Client: The target is the Sporulation initiation factor Spo0A C-terminal domain-containing protein from Erysipelotrichales.

Target sequence: MEKEIERKSLYRRVTCELHKIGTPAHIKGHNYLRTAIIKMYEDATYHGNMMKRLYPDVADEYETNVSCVERGIRNAIEVAWSRGNLAILEEIFGNTISYSKTKPTNSEFIAMIVDRLKLEDLE

Starting minibinder: NEFFDYLDEFRERFEPHFDDFGDVVDEFERIVADVDWDLDDDDFERVFSELRSIFDRFLDELEDIDRDLAREFDRAADALFDLFFEWFNQ

Computed backbone of the complex, before any changes:
């Protein structure tokens, strides 16, 4: 019961961050990305296990396959990076990734959002 | 073996629709053939994502030409990359 309430709050926090960044809310990749962030937030061992654990676990939840999950997440990040607000992207990623240089990998993007959420928990 | 057999069939079906598709598939085969048994999850994820991105570019090109062919390509590529994933995790 308490974990269900905390997960609903986390779901809203992640959704808010993705909205700020500019990921399109109605594409499948948005849902995959939100779920992936939540899973990694709740279990840090997903980091470094994208292919063996994270993508398969997200794929199982949405009754799809690893290829669709990877592609959906990558496309959502690409849209956000190409059309996103420079100031917001620099706020979130500015000390690790320059906006003007390269799009982060799926793993990097997810980990950065998780770290941001974890830091908010300490404040 | 199942992955490499499917890749050969994939190439034969779609190579005629692109000027440089064969060169990209050749590079794909070299990268995959050079992958050794101690490739970790991060390295495989990077290779998987890079190759998938290249195939997505080809899909975009096909969508401008023939939407039905593009859908066929998309489904076949999904199957190819699912076999690639299964091959790596054996």
């Amino acid at each position: 019961m308490e974990k269900e309430i905390e997960r609903k709050s986390l779901y809203r926090r992640v959704t808010c961050e993705l909205h700020k960044i500019g990921t399109p809310a109605h594409i499948k990749g948005h849902n995959y990305l939100r779920t992936a962030i939540i899973k990694m937030y709740e279990d840090a061992t997903y980091h470094g296990n994208m292919m063996k654990r994270l993508y398969p676990d997200v794929a199982d939840e949405y009754e799809t396959n690893v290829s669709c999950v990877e592609r959906g997440i990558r496309n959502a990040i690409e849209v956000a990076w190409s059309r996103g607000n420079l100031a917001i992207l620099e706020e979130i990623f500015g000390n690790t990734i320059s906006y003007s240089k390269t799009k982060p990998t799926n793993s990097e993007f997810i980990a950065m959002i998780v770290d941001r959420l974890k830091l908010e928990d300490l404040e | 073996n199942e992955f490499f057999d499917y890749l050969d069939e994939f190439r034969e079906r779609f190579e005629p629709h692109f000027d440089d598709f064969g060169d990209v598939v050749d590079e794909f085969e070299r990268i995959v053939a050079d992958v050794d048994w101690d490739l970790d999850d991060d390295d495989f994820e990077r290779v998987f994502s890079e190759l998938r991105s290249i195939f997505d570019r080809f899909l975009d090109e096909l969508e401008d030409i023939d939407r039905d062919l593009a859908r066929e390509f998309d489904r076949a590529a999904d199957a190819l990359f699912d076999l690639f994933f299964e091959w790596f995790n054996q």

Consultant: Structures and outcomes here are computed, not measured, with each binding change reflecting how a model rates that variant's predicted interface.

Client: What happens to the binder with arginine in place of Ala33 and serine in place of Arg52?

Consultant: Ala33 has no stable target contact; Arg52 hydrogen-bonds to target Ser67, near the likewise positive Arg71 and Arg74. The calculation strongly disfavors this mutant. No reliable pose emerges, and neither change can be singled out.

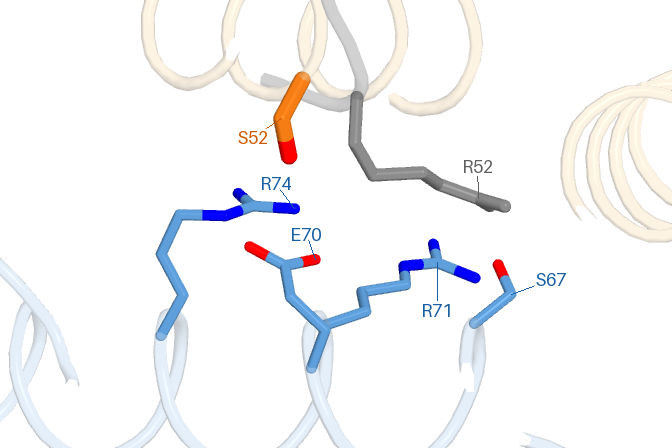
Serine in place of Arg52, overlaid on the earlier pose, with the old side chain gray, the new orange, and target Ser67, Glu70, Arg71 and Arg74 blue. Each close-up shows one of several predicted models, with close polar atoms joined by dashes; a bond that most other predictions lack is treated as absent in the text.

Client: And glutamate in place of Asp41, isoleucine in place of Asp56 and proline in place of Asp78?

Consultant: Asp41 hydrogen-bonds to the target's loop backbone at Met50, Met51 and Lys52. Asp56 forms salt bridges with target Arg71 and Arg74, while Asp78 grazes target Ser67 and Arg71. These changes are predicted to diminish binding sharply, leaving no dependable pose. Lost salt bridges, a poorer loop fit or proline disrupting helix 4 could each contribute.

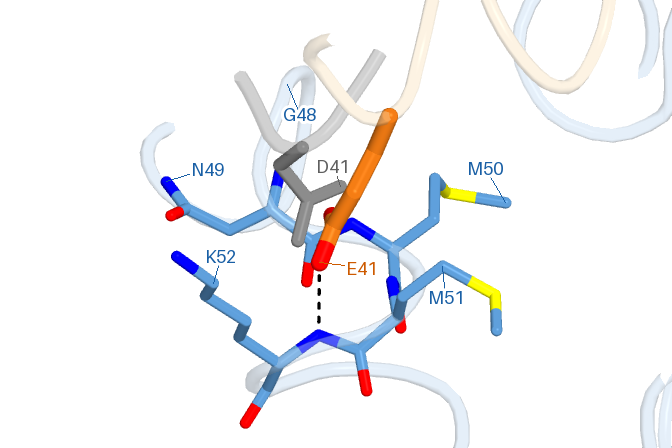
Glutamate in place of Asp41, beside target Gly48 through Lys52.

Client: What about asparagine in place of Asp41, valine in place of Phe44 and histidine in place of Asp56?

Consultant: The aspartates hold the target's loop and arginines, and Phe44 rests against target Met51. This mutant is heavily disfavored by the calculation. Its placement is uncertain, perhaps because it gives up both negative charge and hydrophobic bulk.

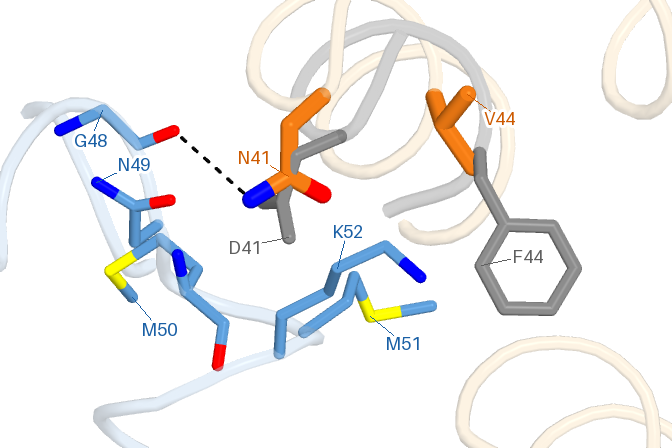
Asparagine in place of Asp41 and valine in place of Phe44, with target Gly48 through Lys52.

Client: Glycine in place of Asp20, tyrosine in place of Phe73 and alanine in place of Phe85?

Consultant: Only Phe85 consistently touches the target, at Met51, Pro56 and Val66. Predicted binding is about unchanged, so the starting design remains the current lead. Ala85 still meets target Val66, and binder Asn89 gains a hydrogen bond to target Met51's backbone, possibly offsetting the lost packing.

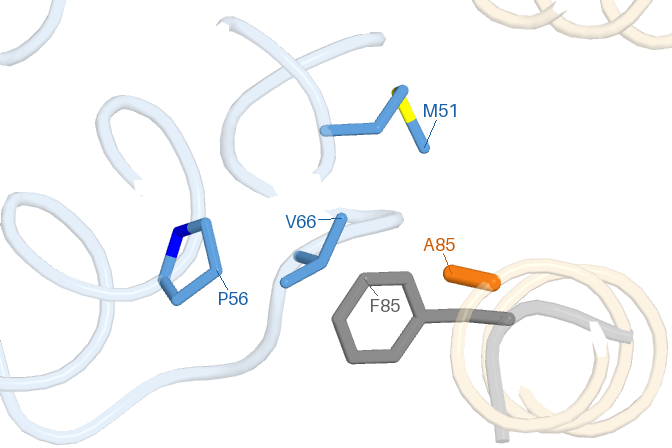
Alanine in place of Phe85, with target Met51, Pro56 and Val66.

Client: How about asparagine in place of Asp41, serine in place of Phe48 and asparagine in place of Asp78?

Consultant: Asp41 grips the target loop, Phe48 lies against target Met51, Ser67 and Glu70, and Asp78 makes only glancing contact. The calculation strongly disfavors the combination and finds no convincing pose. Weaker loop bonding or lost aromatic packing may be responsible.

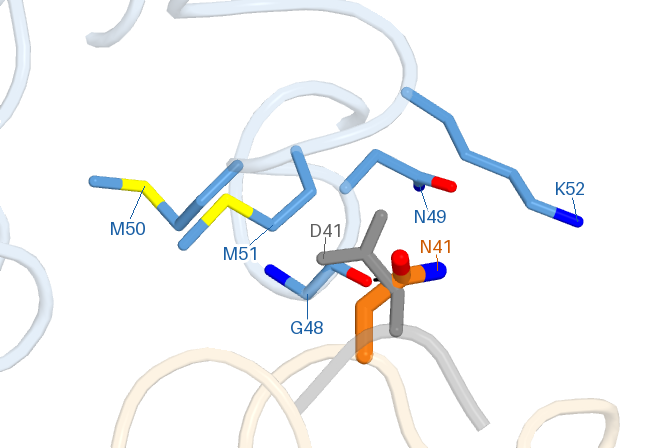
Asparagine in place of Asp41, next to target Gly48 through Lys52.

Client: Proline in place of Phe44, threonine in place of Arg52 and valine in place of Leu59?

Consultant: The original residues respectively touch target Met51, bond to target Ser67 and brush target Arg71. This set is predicted to diminish binding greatly. No clear pose results; proline may distort helix 3, though its effect is not isolated.

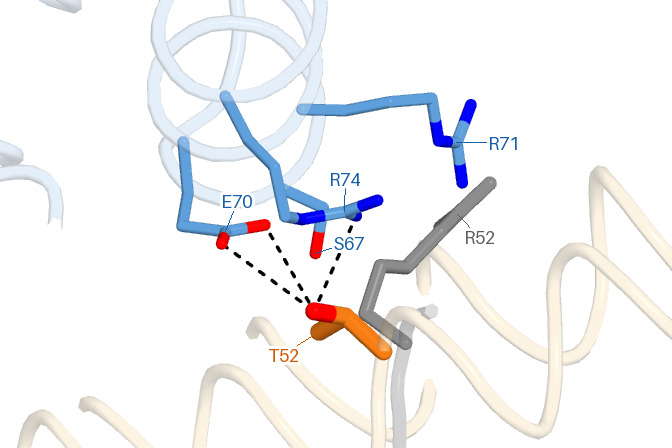
Threonine in place of Arg52, with target Ser67, Glu70, Arg71 and Arg74.

Client: What about asparagine in place of Asp82 with alanine in place of Phe85?

Consultant: Asp82 hydrogen-bonds to target Asn65, and Phe85 covers target Met51, Pro56 and Val66. The pair is predicted to boost binding and becomes the current lead. Asn82 and Ala85 touch target Asn65 and Val66 respectively, while binder Asp78 gains a hydrogen bond to target Ser67, and binder Asn89 to target Met51's backbone. Helix 4 may settle more comfortably against the target.

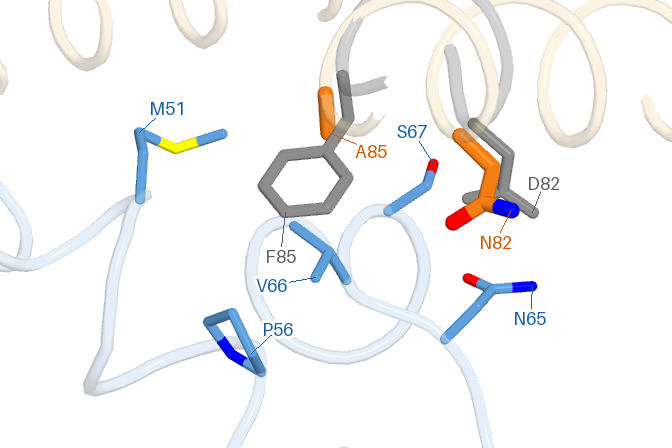
Asparagine in place of Asp82 and alanine in place of Phe85, with target Met51, Pro56, Asn65, Val66 and Ser67.

Client: And serine in place of Arg52 alone?

Consultant: Arg52 bonds to target Ser67 and presses against target Arg71, close to Arg74. The calculation favors this mutant, making it the current lead. Ser52 hydrogen-bonds to target Arg74, and binder Asp78 adds a bond to target Asn65. Relief of charge repulsion probably helps, so serine's earlier result may reflect the accompanying change or the different background.

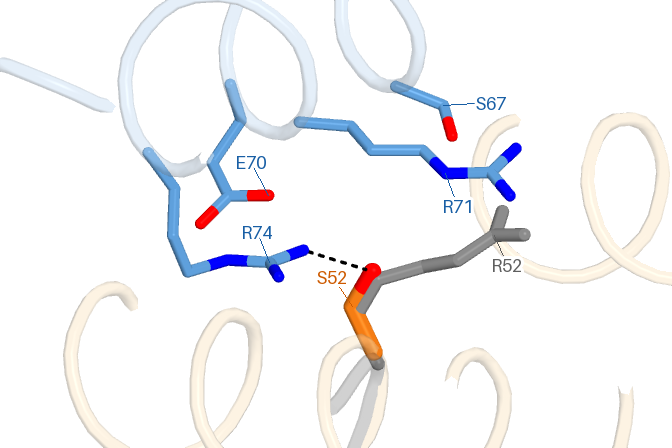
Serine in place of Arg52, facing target Ser67, Glu70, Arg71 and Arg74.

Client: Leucine in place of Phe48 and serine in place of Asn89?

Consultant: Phe48 sits against target Met51, Ser67 and Glu70; Asn89 bonds to target Met51's backbone and touches neighboring Lys52. Together the changes are predicted to diminish binding severely. The pose is unresolved, possibly because the smaller side chains cannot reach those partners.

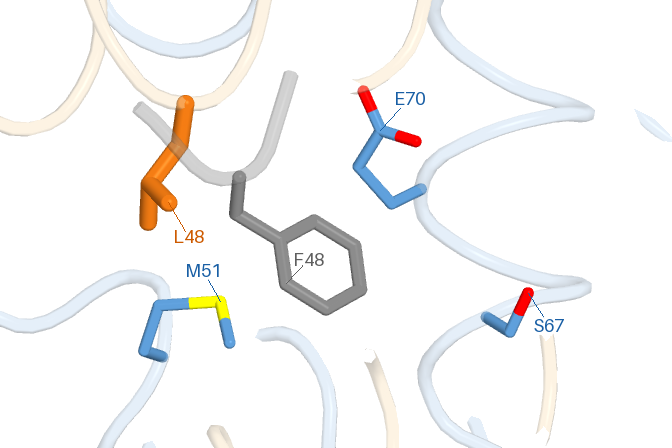
Leucine in place of Phe48, with target Met51, Ser67 and Glu70.

Client: What does arginine in place of Phe48 do?

Consultant: It replaces that same ring against target Met51, Ser67 and Glu70, and is strongly disfavored by the calculation. This single change leaves no trustworthy pose, suggesting that a flexible, charged side chain cannot supply the packing needed here, even with a glutamate nearby.

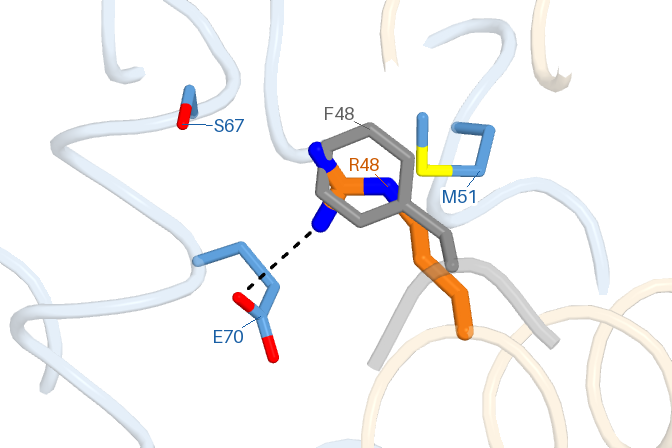
Arginine in place of Phe48, with target Met51, Ser67 and Glu70.

Client: Tryptophan in place of Phe44, alanine in place of Asp56 and phenylalanine in place of Leu59?

Consultant: Phe44 contacts target Met51, Asp56 pairs with target Arg71 and Arg74, and Leu59 skims target Arg71. The calculation heavily disfavors this mutant and cannot place it reliably. Missing salt bridges and crowding by larger rings are both plausible causes.

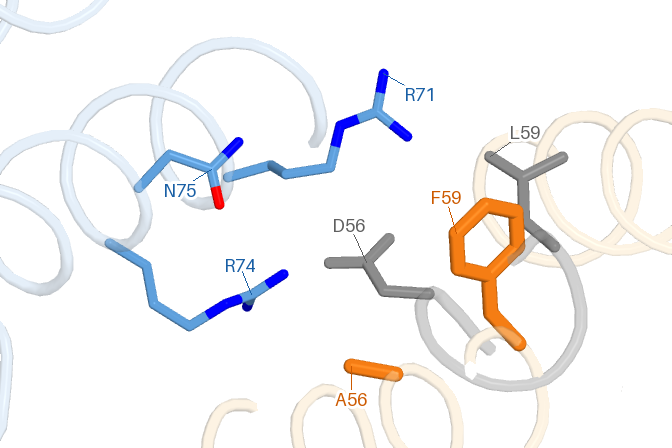
Alanine in place of Asp56 and phenylalanine in place of Leu59, with target Arg71, Arg74 and Asn75.

Client: How about phenylalanine in place of Glu29, isoleucine in place of Val47 and tyrosine in place of Phe88?

Consultant: Only Phe88 steadily meets the target, at Met51 and Lys52. Computed binding stays roughly level, and the current lead stands. Tyr88 keeps both contacts, presumably because the ring is preserved.

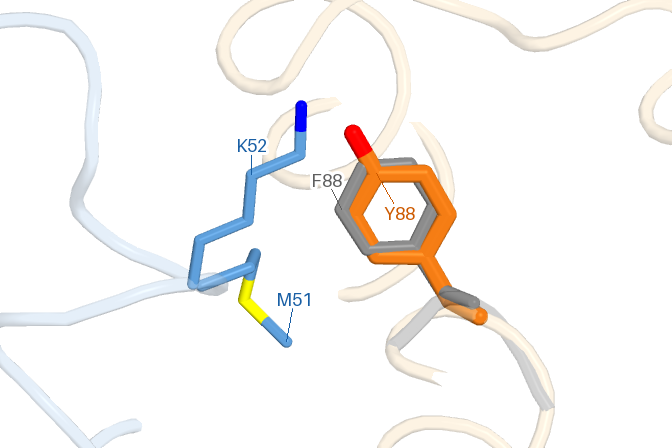
Tyrosine in place of Phe88, beside target Met51 and Lys52.

Client: Alanine in place of Ser49?

Consultant: Ser49 hydrogen-bonds to target Glu70. The calculation is largely indifferent, so serine stays. Ala49 only grazes target Glu70 and Arg74, implying that the bond is dispensable.

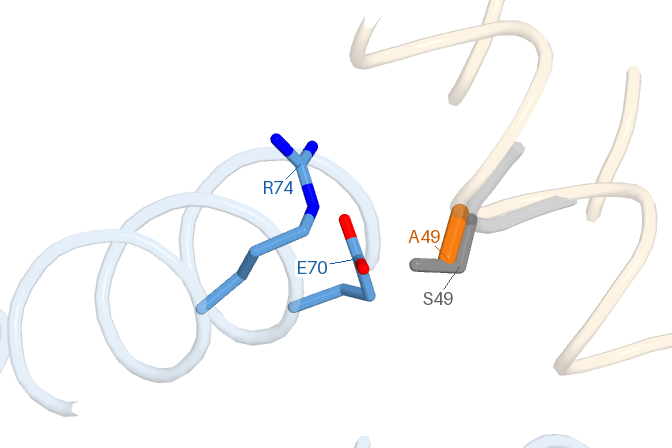
Alanine in place of Ser49, near target Glu70 and Arg74.

Client: Glycine in place of Asp41, valine in place of Phe44 and leucine in place of Phe48?

Consultant: All three original residues contact target Met51, with Asp41 also bonding to the loop backbone. The mutant is predicted to diminish binding sharply. No credible pose remains, probably because so much of the surface holding that methionine is removed.

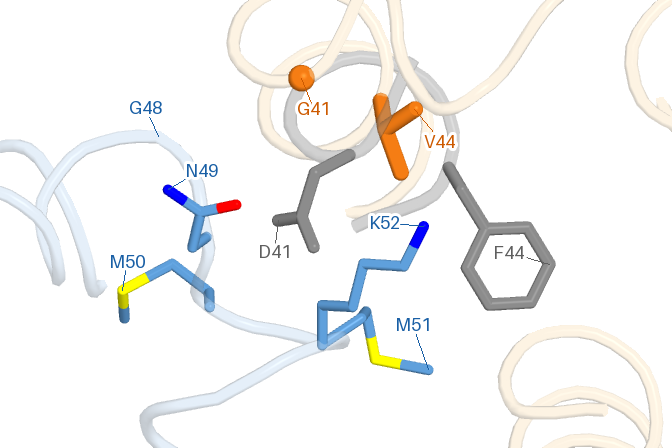
Glycine in place of Asp41 and valine in place of Phe44, with target Gly48 through Lys52.

Client: And tyrosine in place of Glu45, tyrosine in place of Asp56 and phenylalanine in place of Asn89?

Consultant: Glu45 touches target Met50 and Met51 and hydrogen-bonds to target Tyr55. Asp56 pairs with the target arginines, and Asn89 bonds to target Met51's backbone. This combination is strongly disfavored by the calculation, with no settled pose. Bulky rings may be poor substitutes for these polar links.

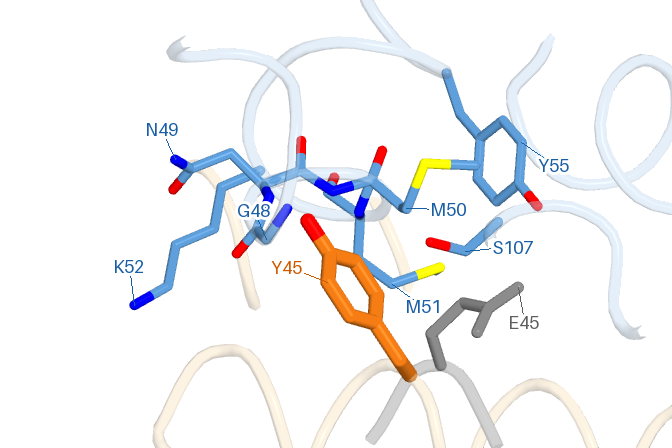
Tyrosine in place of Glu45, overlaid on the earlier pose, with target Gly48 through Lys52, Tyr55 and Ser107.

Client: Tyrosine in place of Leu51, arginine in place of Asp60 and asparagine in place of Asp78?

Consultant: Binder Leu51 and Asp60 lack stable target contacts, while Asp78 hydrogen-bonds to target Asn65 and Ser67. The trio is predicted to boost binding and joins the current lead. Asn78 keeps both bonds, and the other two still make no consistent contact, so the contacts do not explain the gain.

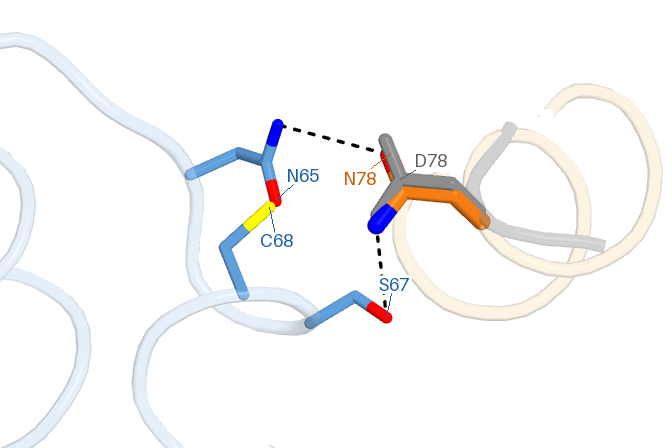
Asparagine in place of Asp78, with target Asn65, Ser67 and Cys68.

Client: What about methionine in place of Phe81?

Consultant: Phe81 just brushes target Ser67. Predicted binding hardly moves, and the change is not kept. Met81 is equally peripheral, although binder Ser52 gains a hydrogen bond to target Glu70.

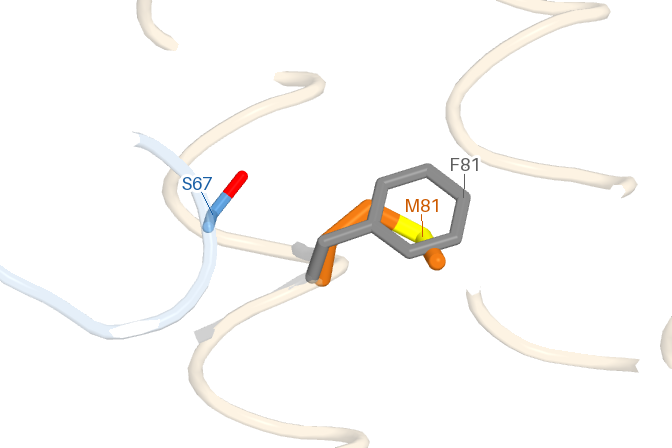
Methionine in place of Phe81, near target Ser67.

Client: Glycine in place of Asp20 by itself?

Consultant: Asp20 lies in a binder loop, off the interface. The calculation shows no real preference, so the current lead holds. Gly20 also stays off the interface, and binder Glu45 loses its packing against target Tyr55 at no apparent cost.

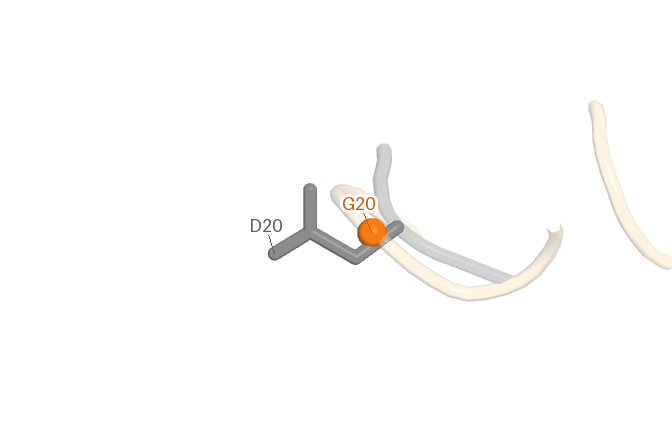
Glycine in place of Asp20, with no target residue near enough to draw.

Client: Leucine in place of Asn82 and methionine in place of Asn89?

Consultant: Asn82 now hydrogen-bonds to target Asn65 and the Ser67 backbone, and Asn89 to target Met51's backbone. These changes are predicted to diminish binding greatly. Leu82 touches target Asn65 and Met89 touches target Lys52, but those bonds vanish, which likely explains the decline. Binder Ala85 also loses target Val66, and binder Glu45 approaches the like-charged target Glu70.

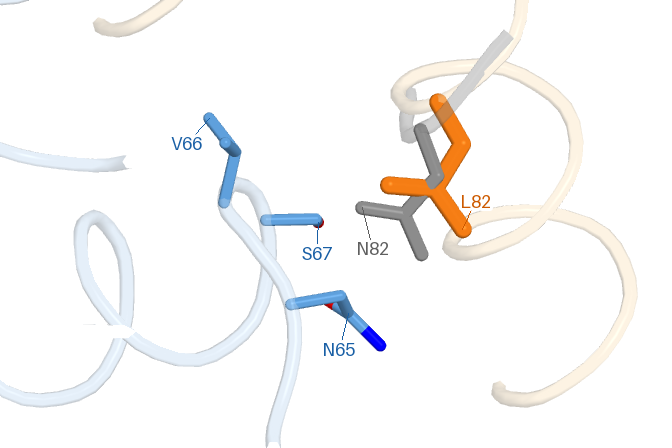
Leucine in place of Asn82, with target Asn65, Val66 and Ser67.

Client: Which design comes out best overall?

Consultant: The current lead, carrying Tyr51, Ser52, Arg60, Asn78, Asn82 and Ala85. The calculation strongly favors it over the start and predicts its interface with confidence.

Final sequence: NEFFDYLDEFRERFEPHFDDFGDVVDEFERIVADVDWDLDDDDFERVFSEYSSIFDRFLRELEDIDRDLAREFDRAANALFNLFAEWFNQ

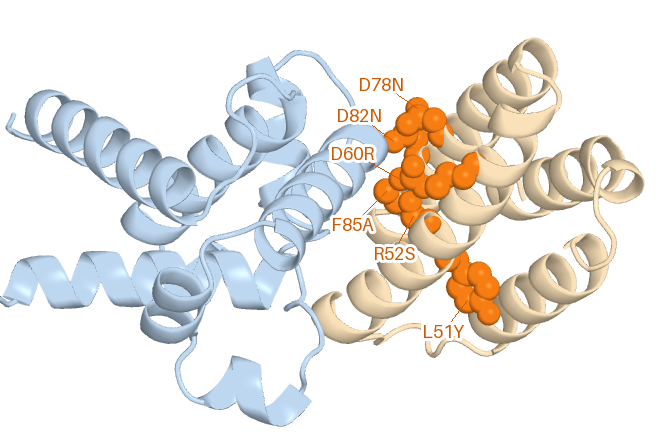
The whole final complex, with the target pale blue, the binder pale orange and side chains differing from the start as orange spheres.

Client: So what does this target want from a binder?

Consultant: On binder helix 3, the predictions favor Asp41 bonding to the target's loop backbone, Glu45 reaching target Tyr55, and the rings of Phe44 and Phe48 against target Met51. Opposite target Arg71 and Arg74, they favor a small, neutral Ser52 and an acidic Asp56; binder Asp74, never varied, adds a salt bridge to target Arg71. On helix 4, they favor asparagines at 78 and 82 for target Asn65 and Ser67, and at 89 for target Met51's backbone. Alanine suffices at 85, and phenylalanine or tyrosine suits 88.

The predictions argue against arginine at binder position 48 or 52. They also discourage prolines in these helices, removing the acids at 41 and 56, and hydrophobic replacements at 82 and 89, though those warnings rest on combined changes.